Researcher: How does a nanobody grip a mostly helical surface where oily side chains lie among charged ones? The target is a bacterial RelE/ParE family toxin.

Its sequence: MKPLSFHPEIAIDIKGSYNWYEKQLEGLGKEFLYELENGFEAIQNFPNAWANYQYDFKRYILNKFPFSIIYKESNEEIFIIVVMHNSRKPNYWADRII

The starting nanobody: EVQLVESGGGLVQPGGSLRLSCAASGFTFSTLVMSWVRQAPGKGLEWVATILTYVDFTDYVDSVKGRFTISRDNAKKSLYLQMNSLRAEDTAVYYCAKRPSPGAPLSFDYRGQGTLVTVSS

Structure prediction before any mutation:
Amino acid sequence: MKPLSFHPEIAIDIKGSYNWYEKQLEGLGKEFLYELENGFEAIQNFPNAWANYQYDFKRYILNKFPFSIIYKESNEEIFIIVVMHNSRKPNYWADRII
Amino acid sequence: EVQLVESGGGLVQPGGSLRLSCAASGFTFSTLVMSWVRQAPGKGLEWVATILTYVDFTDYVDSVKGRFTISRDNAKKSLYLQMNSLRAEDTAVYYCAKRPSPGAPLSFDYRGQGTLVTVSS
């Protein structure tokens, strides 16, 4: 099982969404974090199972929240590049690609 | 499976400090979300703080913000809670916790035996 790695801006992605959900209902942001954990585990266990997306990345769509995890598998790792709302334009994170 | 062992509790006066530790063991330490929860005498479990693995994120229950700091050492598979400016209402058994599935109640979290913190004059 390959290790996960995370783009540095993932913390900002997660914190903004978490804070918004906590503001809507106490505890809802925590549920968002656990759904992300489930998604990261699913990606790590089955990195090839999820839909192709743009720029050779794949997309895992969260079950209970309108968010996606965008990632790419290499020989050494599974790189998580963005956690994004499903309504966002697909290229807003393109400057994270090296 | 992950095993969790809490330590560092004790008797302390109001305004004092304690540092709690949680040692995680077991090879499958893939958990993104780790938390501290507490149970005061005769009360239910209360969430205290959450930290993410490999992502710079923490959050706290309002009653401890500015006084408690959650941290982790991923190489040592350890979780910490620095508790400053302790108050009598912080008296509880403290547990480090891992949620078994999304949406599970706090009572279903995997946790250790706990460590008792008593804040009393």

Modeller: It has to cover nonpolar surface without stranding polar groups. All structures and binding effects here are computed, not measured. Numbering is sequential along each chain rather than by antibody convention, and each candidate is compared with the parent sequence, meaning the best so far.

Researcher: In the binder, Leu32 rests on target Leu36, Glu37 and Phe40, while Phe29 and Ser101 have no steady partner. Would Phe29Ser/Leu32Phe/Ser101Arg be a step backward?

Modeller: No, a predicted step forward, and it becomes the parent sequence. Phe32 reaches target Phe6 and Ile14 as well as Glu37 and Phe40, and Ser29 hydrogen-bonds to target Gln44 and the Leu4 backbone. Fuller packing and polar anchoring may both contribute.

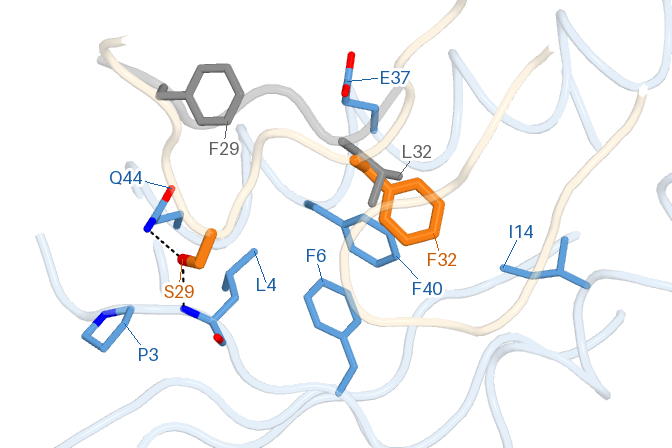
Leu32Phe and Phe29Ser near target Leu4, Phe6, Ile14, Phe40 and Gln44, with old side chains gray, new ones orange and target residues blue. In every panel, a dashed line is a polar contact in that particular model; the text goes by what most predictions agree on, which may be fewer bonds.

Researcher: Ser30 contacts target Glu41 and Gln44, and Leu52 target Ile14 and Leu33. Does Ser30Tyr/Leu52Phe show enhanced affinity over the parent sequence?

Modeller: No, predicted affinity is diminished. The binder shifts, Tyr30 only grazes target Phe6, and Phe52 trades target Ile14 for Tyr34. Either ring may be too bulky.

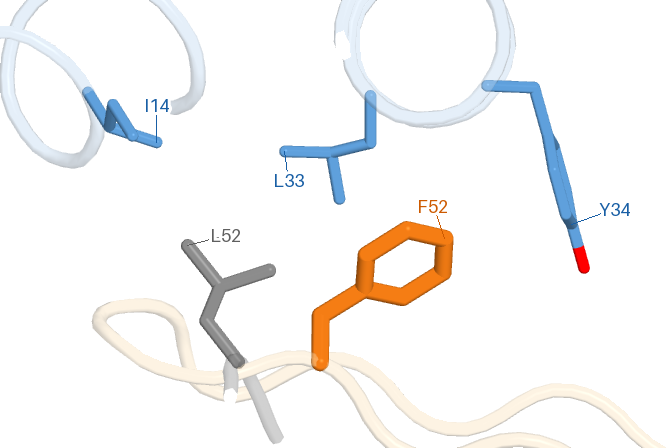
Leu52Phe beside target Ile14, Leu33 and Tyr34.

Researcher: Binder Arg101 has no lasting contact. Is binding enhanced by the reversal Arg101Ser?

Modeller: No, it is essentially unaltered in the predictions, so Arg101 stays. Serine finds no partner either, suggesting that the earlier gain comes from position 29, position 32 or both.

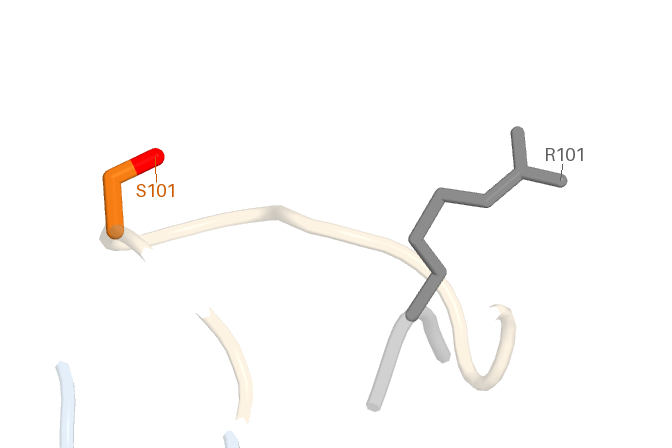
Arg101Ser, with the old binder laid onto the new pose and no target residue close enough to draw.

Researcher: Phe57 lies against target Lys15, Tyr18 and Leu33. Would Phe57Tyr set the binder back?

Modeller: Yes, predicted binding worsens greatly, and no reliable pose emerges. Tyrosine adds only a hydroxyl, so this site probably lacks room or a hydrogen-bond partner at the ring's tip.

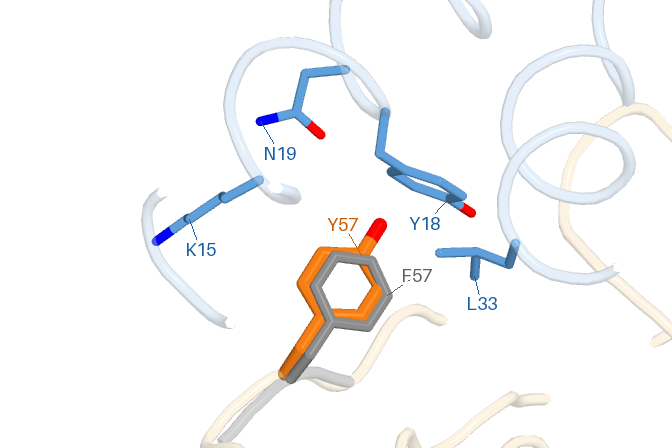
Phe57Tyr laid onto the earlier pose, among target Lys15, Tyr18, Asn19 and Leu33.

Researcher: Ser29 bonds to target Leu4 and Gln44, and Pro102 touches target Tyr34. Does Ser29Val/Pro102Ala have higher affinity than the parent sequence?

Modeller: No, computed affinity is lower. In a different pose, Ala102 meets target Tyr34 and Glu37 and bonds through its backbone to Asn38, but Val29 holds nothing. Losing serine's hydroxyl may outweigh those gains.

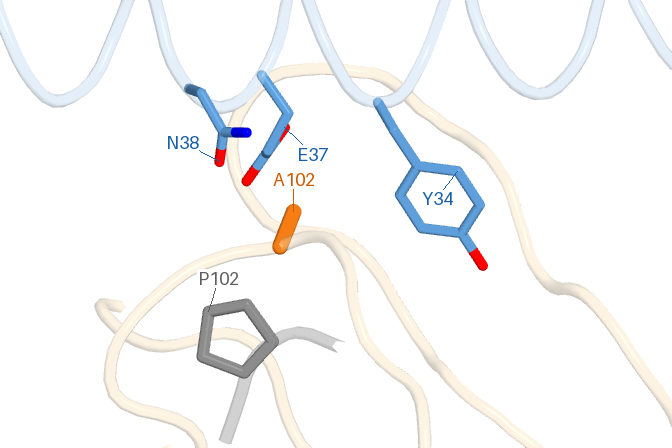
Pro102Ala near target Tyr34, Glu37 and Asn38, with the old binder laid onto the new pose.

Researcher: Ser30 meets target Glu41 and Gln44, Asp56 brushes target Ala11, and Pro102 rests on target Tyr34. Does Ser30His/Asp56Met/Pro102Asn enhance binding?

Modeller: No, modelled binding is diminished. None of the new residues keeps a steady contact, and as the binder shifts, its Phe32 leaves target Phe6 and Ile14. That lost packing is a plausible cost.

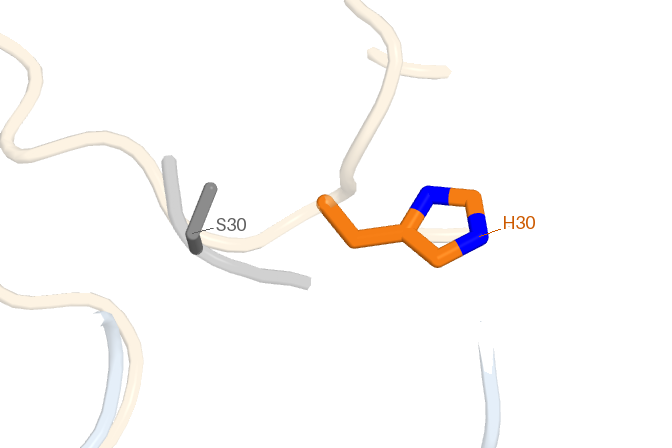
Ser30His, with the old binder laid onto the new pose and no target residue within drawing range.

Researcher: Would Phe57Met, replacing the ring against target Lys15, Tyr18 and Leu33, be a step backward?

Modeller: Yes, a large one by prediction. Met57 keeps those neighbours and adds target Ile14, so the contacts alone don't explain it. A flexible chain may fill this site less well than a flat, rigid ring.

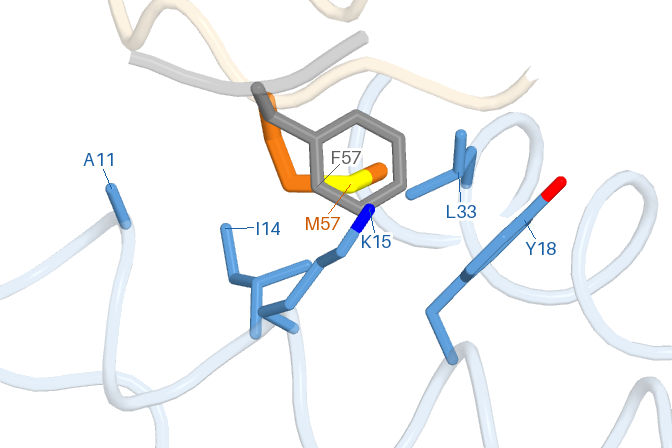
Phe57Met among target Ala11, Ile14, Lys15, Tyr18 and Leu33.

Researcher: Ser29Met replaces the binder's link to target Leu4 and Gln44. Does it show enhanced affinity?

Modeller: No, diminished in the predictions. Met29 finds no stable partner, and the shifted binder's Phe32 loses target Ile14. As with valine, the missing hydroxyl is a likely cause.

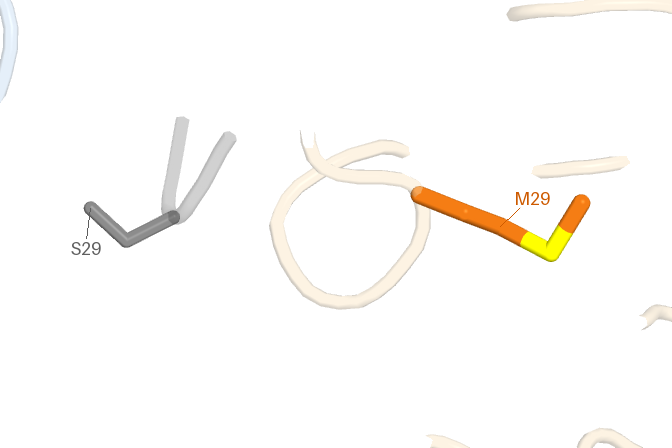
Ser29Met, with the old binder laid onto the new pose and no target residue near enough to show.

Researcher: Ser30 sits against target Glu41 and hydrogen-bonds to Gln44. Is binding enhanced by Ser30Arg?

Modeller: No, predicted binding is about the same, and serine stays. Arg30 forms a salt bridge with target Glu41 and a hydrogen bond to Asn45, while binder Ser29 loses its bond to target Gln44. The cost of dehydrating and ordering arginine may also offset the gains.

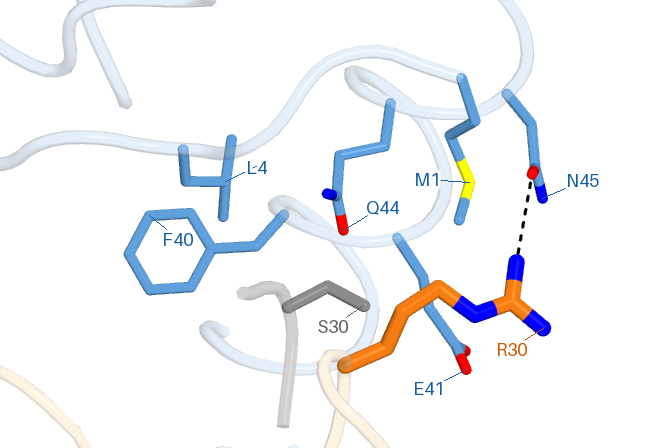
Ser30Arg near target Met1, Glu41, Gln44 and Asn45.

Researcher: Phe32 covers target Phe6, Ile14, Glu37 and Phe40, and Phe57 target Lys15, Tyr18 and Leu33. Would Phe32Leu/Phe57Leu be a setback?

Modeller: Yes, predicted binding is far worse, with no trustworthy pose. Leucine is still oily, so size and shape probably matter at one or both positions.

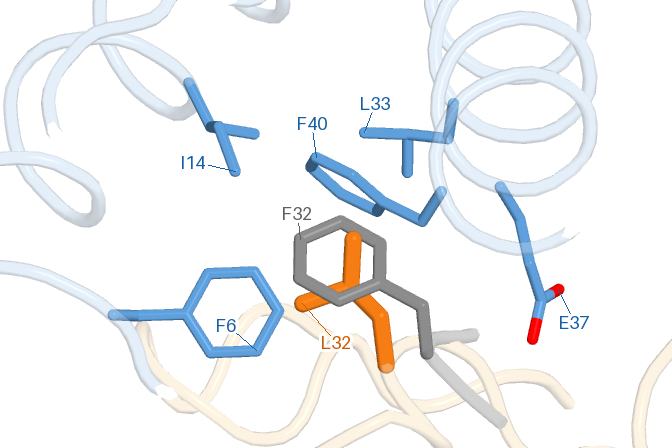
Phe32Leu with target Phe6, Ile14, Leu33, Glu37 and Phe40.

Researcher: Ser29 and Ser30 together engage target Leu4, Glu41 and Gln44, while binder Phe108 has no steady contact. Does Ser29Phe/Ser30Asn/Phe108Ser improve on the parent sequence's affinity?

Modeller: No, computed affinity falls sharply. The binder sits differently, with all three new residues disengaged. Losing the serines' bonds probably hurts, and Ser108 might alter support for the CDR3 loop.

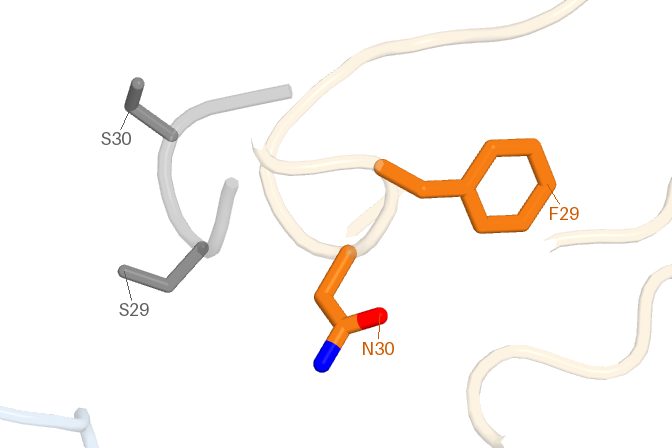
Ser29Phe and Ser30Asn, with the old binder laid onto the new pose and no target residue close enough to draw.

Researcher: Tyr54 leans on target Phe6. Is binding enhanced by Tyr54Gln?

Modeller: Yes, predicted binding is enhanced, and this becomes the parent sequence. Gln54 leans on the same residue, so a ring appears unnecessary here, though the contacts don't explain the gain.

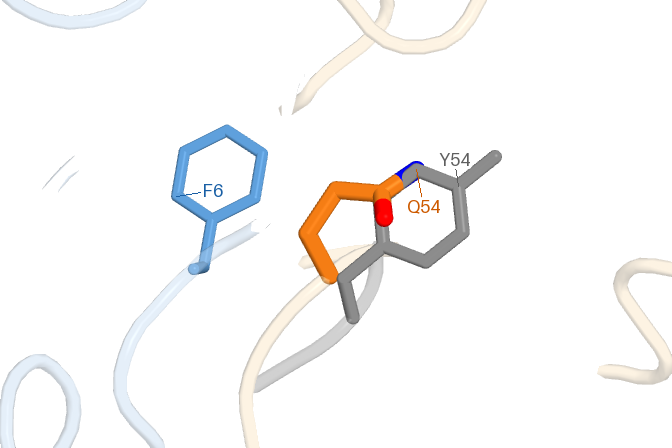
Tyr54Gln beside target Phe6.

Researcher: Binder Val33 touches target Leu33 and Tyr34, with a backbone bond to Glu37. Phe57 now touches target Ile14, Lys15, Tyr18 and Leu33. Would Val33Glu/Phe57Tyr be a step backward?

Modeller: Yes, modelled binding worsens greatly, leaving no dependable pose. Phe57Tyr does that alone in an earlier candidate, so Glu33's share is unclear, although a negative charge near target Glu37 looks unfavorable.

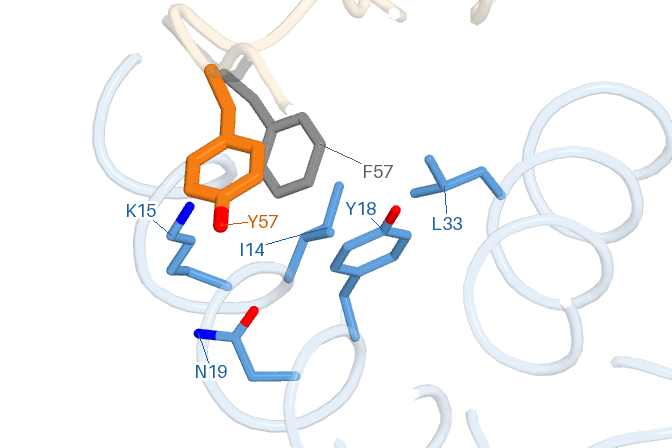
Phe57Tyr laid onto the earlier pose, near target Ile14, Lys15, Tyr18 and Leu33.

Researcher: Thr31 grazes target Glu37, and binder Asp109 has no regular partner. Does Thr31Arg/Asp109Asn show enhanced affinity?

Modeller: Yes, predicted affinity is enhanced, and both edits join the parent sequence. Arg31 still only grazes Glu37, but binder Arg99 gains a salt bridge to it. Binder Thr58 and Pro100 gain backbone hydrogen bonds to target Lys15 and Tyr34 respectively, while Ser29 loses its contacts. Both edits make the binder more positive, which may suit this acidic helix.

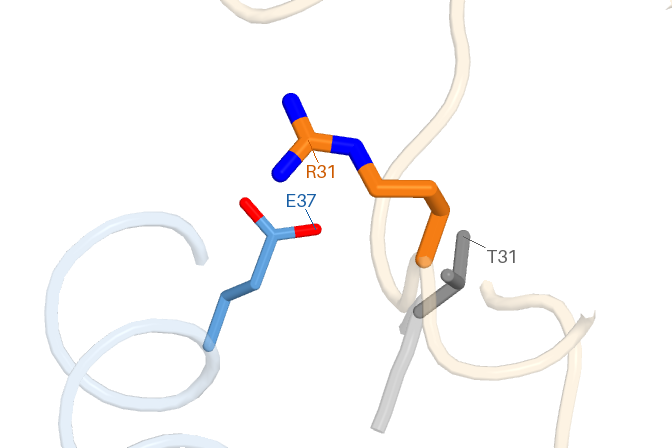
Thr31Arg beside target Glu37.

Researcher: Phe32 covers target Phe6, Ile14, Glu37 and Phe40, Thr50 skims target Lys30 and Leu33, and Pro100 bonds to target Tyr34. Does Phe32Met/Thr50Phe/Pro100Glu enhance binding?

Modeller: No, computed binding is greatly diminished. In a shifted pose, Phe50 reaches target Tyr18 and Leu33, but Met32 loses target Phe6 and Ile14, and Glu100 holds nothing. The new ring apparently cannot compensate, and may itself displace the binder.

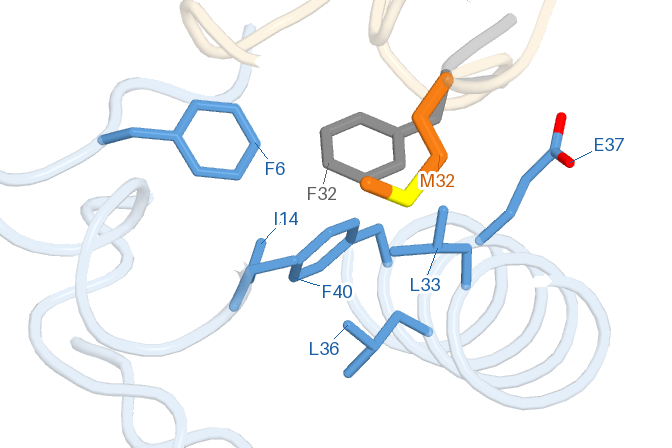
Phe32Met with target Phe6, Ile14, Glu37 and Phe40.

Researcher: Arg31 brushes target Glu37, Phe32 fills the patch around target Phe6, and Arg99 bonds to target Tyr34, Glu37 and Asn38. Would Arg31Asn/Phe32Tyr/Arg99Gly lose ground?

Modeller: Yes, a great deal by prediction. Asn31 meets target Leu4 and Phe40, but Tyr32 only skims Glu37 and Gly99 has no steady contact. A hydroxyl in an oily patch and the lost arginine bonds could both be costly.

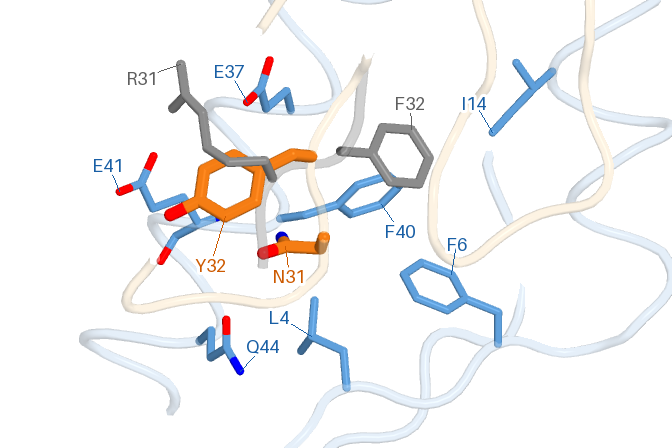
Phe32Tyr and Arg31Asn near target Leu4, Phe6, Ile14, Glu37 and Phe40.

Researcher: Gln54 touches target Phe6, Asp59 hydrogen-bonds to target Tyr18, and Arg99 grips the helix around target Glu37. Does Gln54Ser/Asp59Tyr/Arg99His have higher affinity than the parent sequence?

Modeller: No, predicted affinity is far lower, without a credible pose. Histidine is shorter than arginine and mostly neutral, and tyrosine lacks aspartate's carboxylate, so lost polar pairing is plausible.

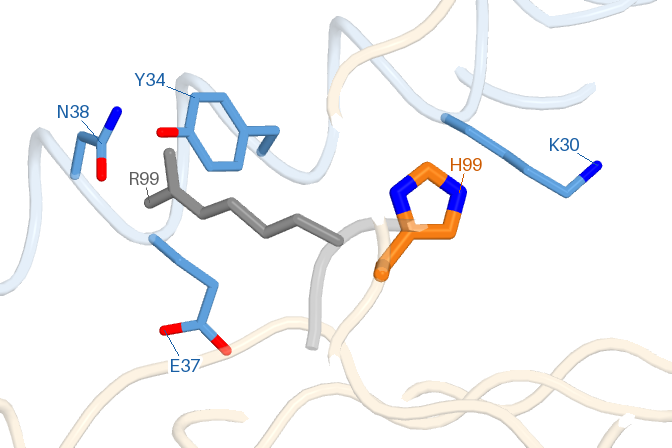
Arg99His with target Lys30, Tyr34, Glu37 and Asn38.

Researcher: Is binding enhanced by Gln54Leu/Asp59Ser/Arg99Lys, at those same contacts with target Phe6, Tyr18 and Glu37?

Modeller: No, modelled binding is greatly diminished, and the pose is again uncertain. Lysine keeps the charge but not arginine's spread of hydrogen-bond donors. That may matter, though either accompanying edit could be responsible.

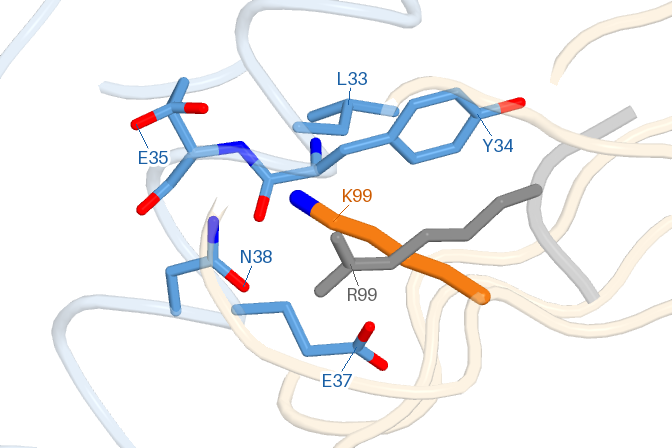
Arg99Lys laid onto the earlier pose, near target Tyr34, Glu37 and Asn38.

Researcher: In this parent sequence, Phe57 rests on target Ile14, Lys15, Tyr18 and Leu33. Would Phe57Met be a step backward here?

Modeller: Yes, predicted binding is again far worse. Met57 keeps the same neighbours, while binder Phe32 loses target Phe6 and Leu52 loses target Leu33. The ring's shape seems to matter more than simply reaching those neighbours.

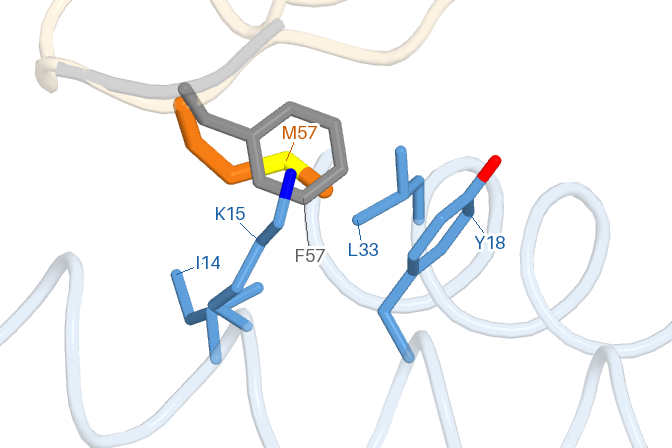
Phe57Met among target Ile14, Lys15, Tyr18 and Leu33.

Researcher: Which candidate is best overall?

Modeller: The one carrying Phe29Ser/Thr31Arg/Leu32Phe/Tyr54Gln/Ser101Arg/Asp109Asn. It is predicted to bind far better than the start, with a confidently modelled interface.

Its sequence: EVQLVESGGGLVQPGGSLRLSCAASGFTSSRFVMSWVRQAPGKGLEWVATILTQVDFTDYVDSVKGRFTISRDNAKKSLYLQMNSLRAEDTAVYYCAKRPRPGAPLSFNYRGQGTLVTVSS

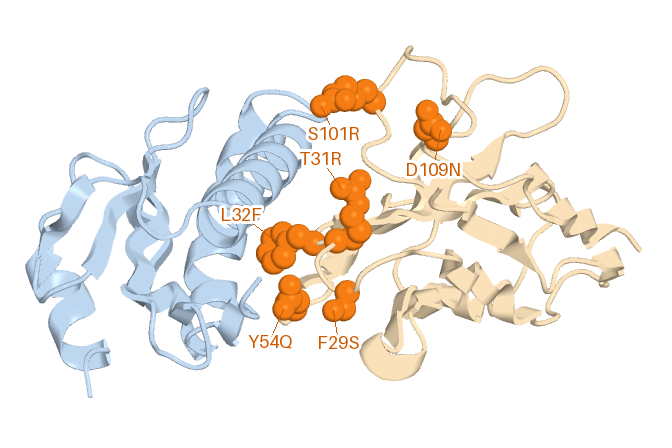
The whole final complex, with the target pale blue, the binder pale orange and side chains that differ from the start as orange spheres.

Researcher: What does this target want from a binder?

Modeller: The predictions favor phenylalanine at binder position 57, against target Ile14, Lys15, Tyr18 and Leu33, and at 32, against target Phe6, Ile14 and Phe40. Binder Val33, Leu52 and Val55 extend that nonpolar face, and glutamine is preferred to tyrosine at 54.

They also favor polar partners around it: Arg99 for target Glu37 and Asn38, Asp59 for target Tyr18, and the more positive Arg31/Asn109 pair. The case for positions 32, 59 and 99 rests on combined edits. Serine suits 29 in earlier candidates, though its contacts later fade, and 30 accepts serine or arginine.

The predictions argue against tyrosine or methionine at 57, probably against replacing Phe32 or Arg99, and against oily side chains at 29. An extra contact or salt bridge is not in itself a reason to expect tighter binding.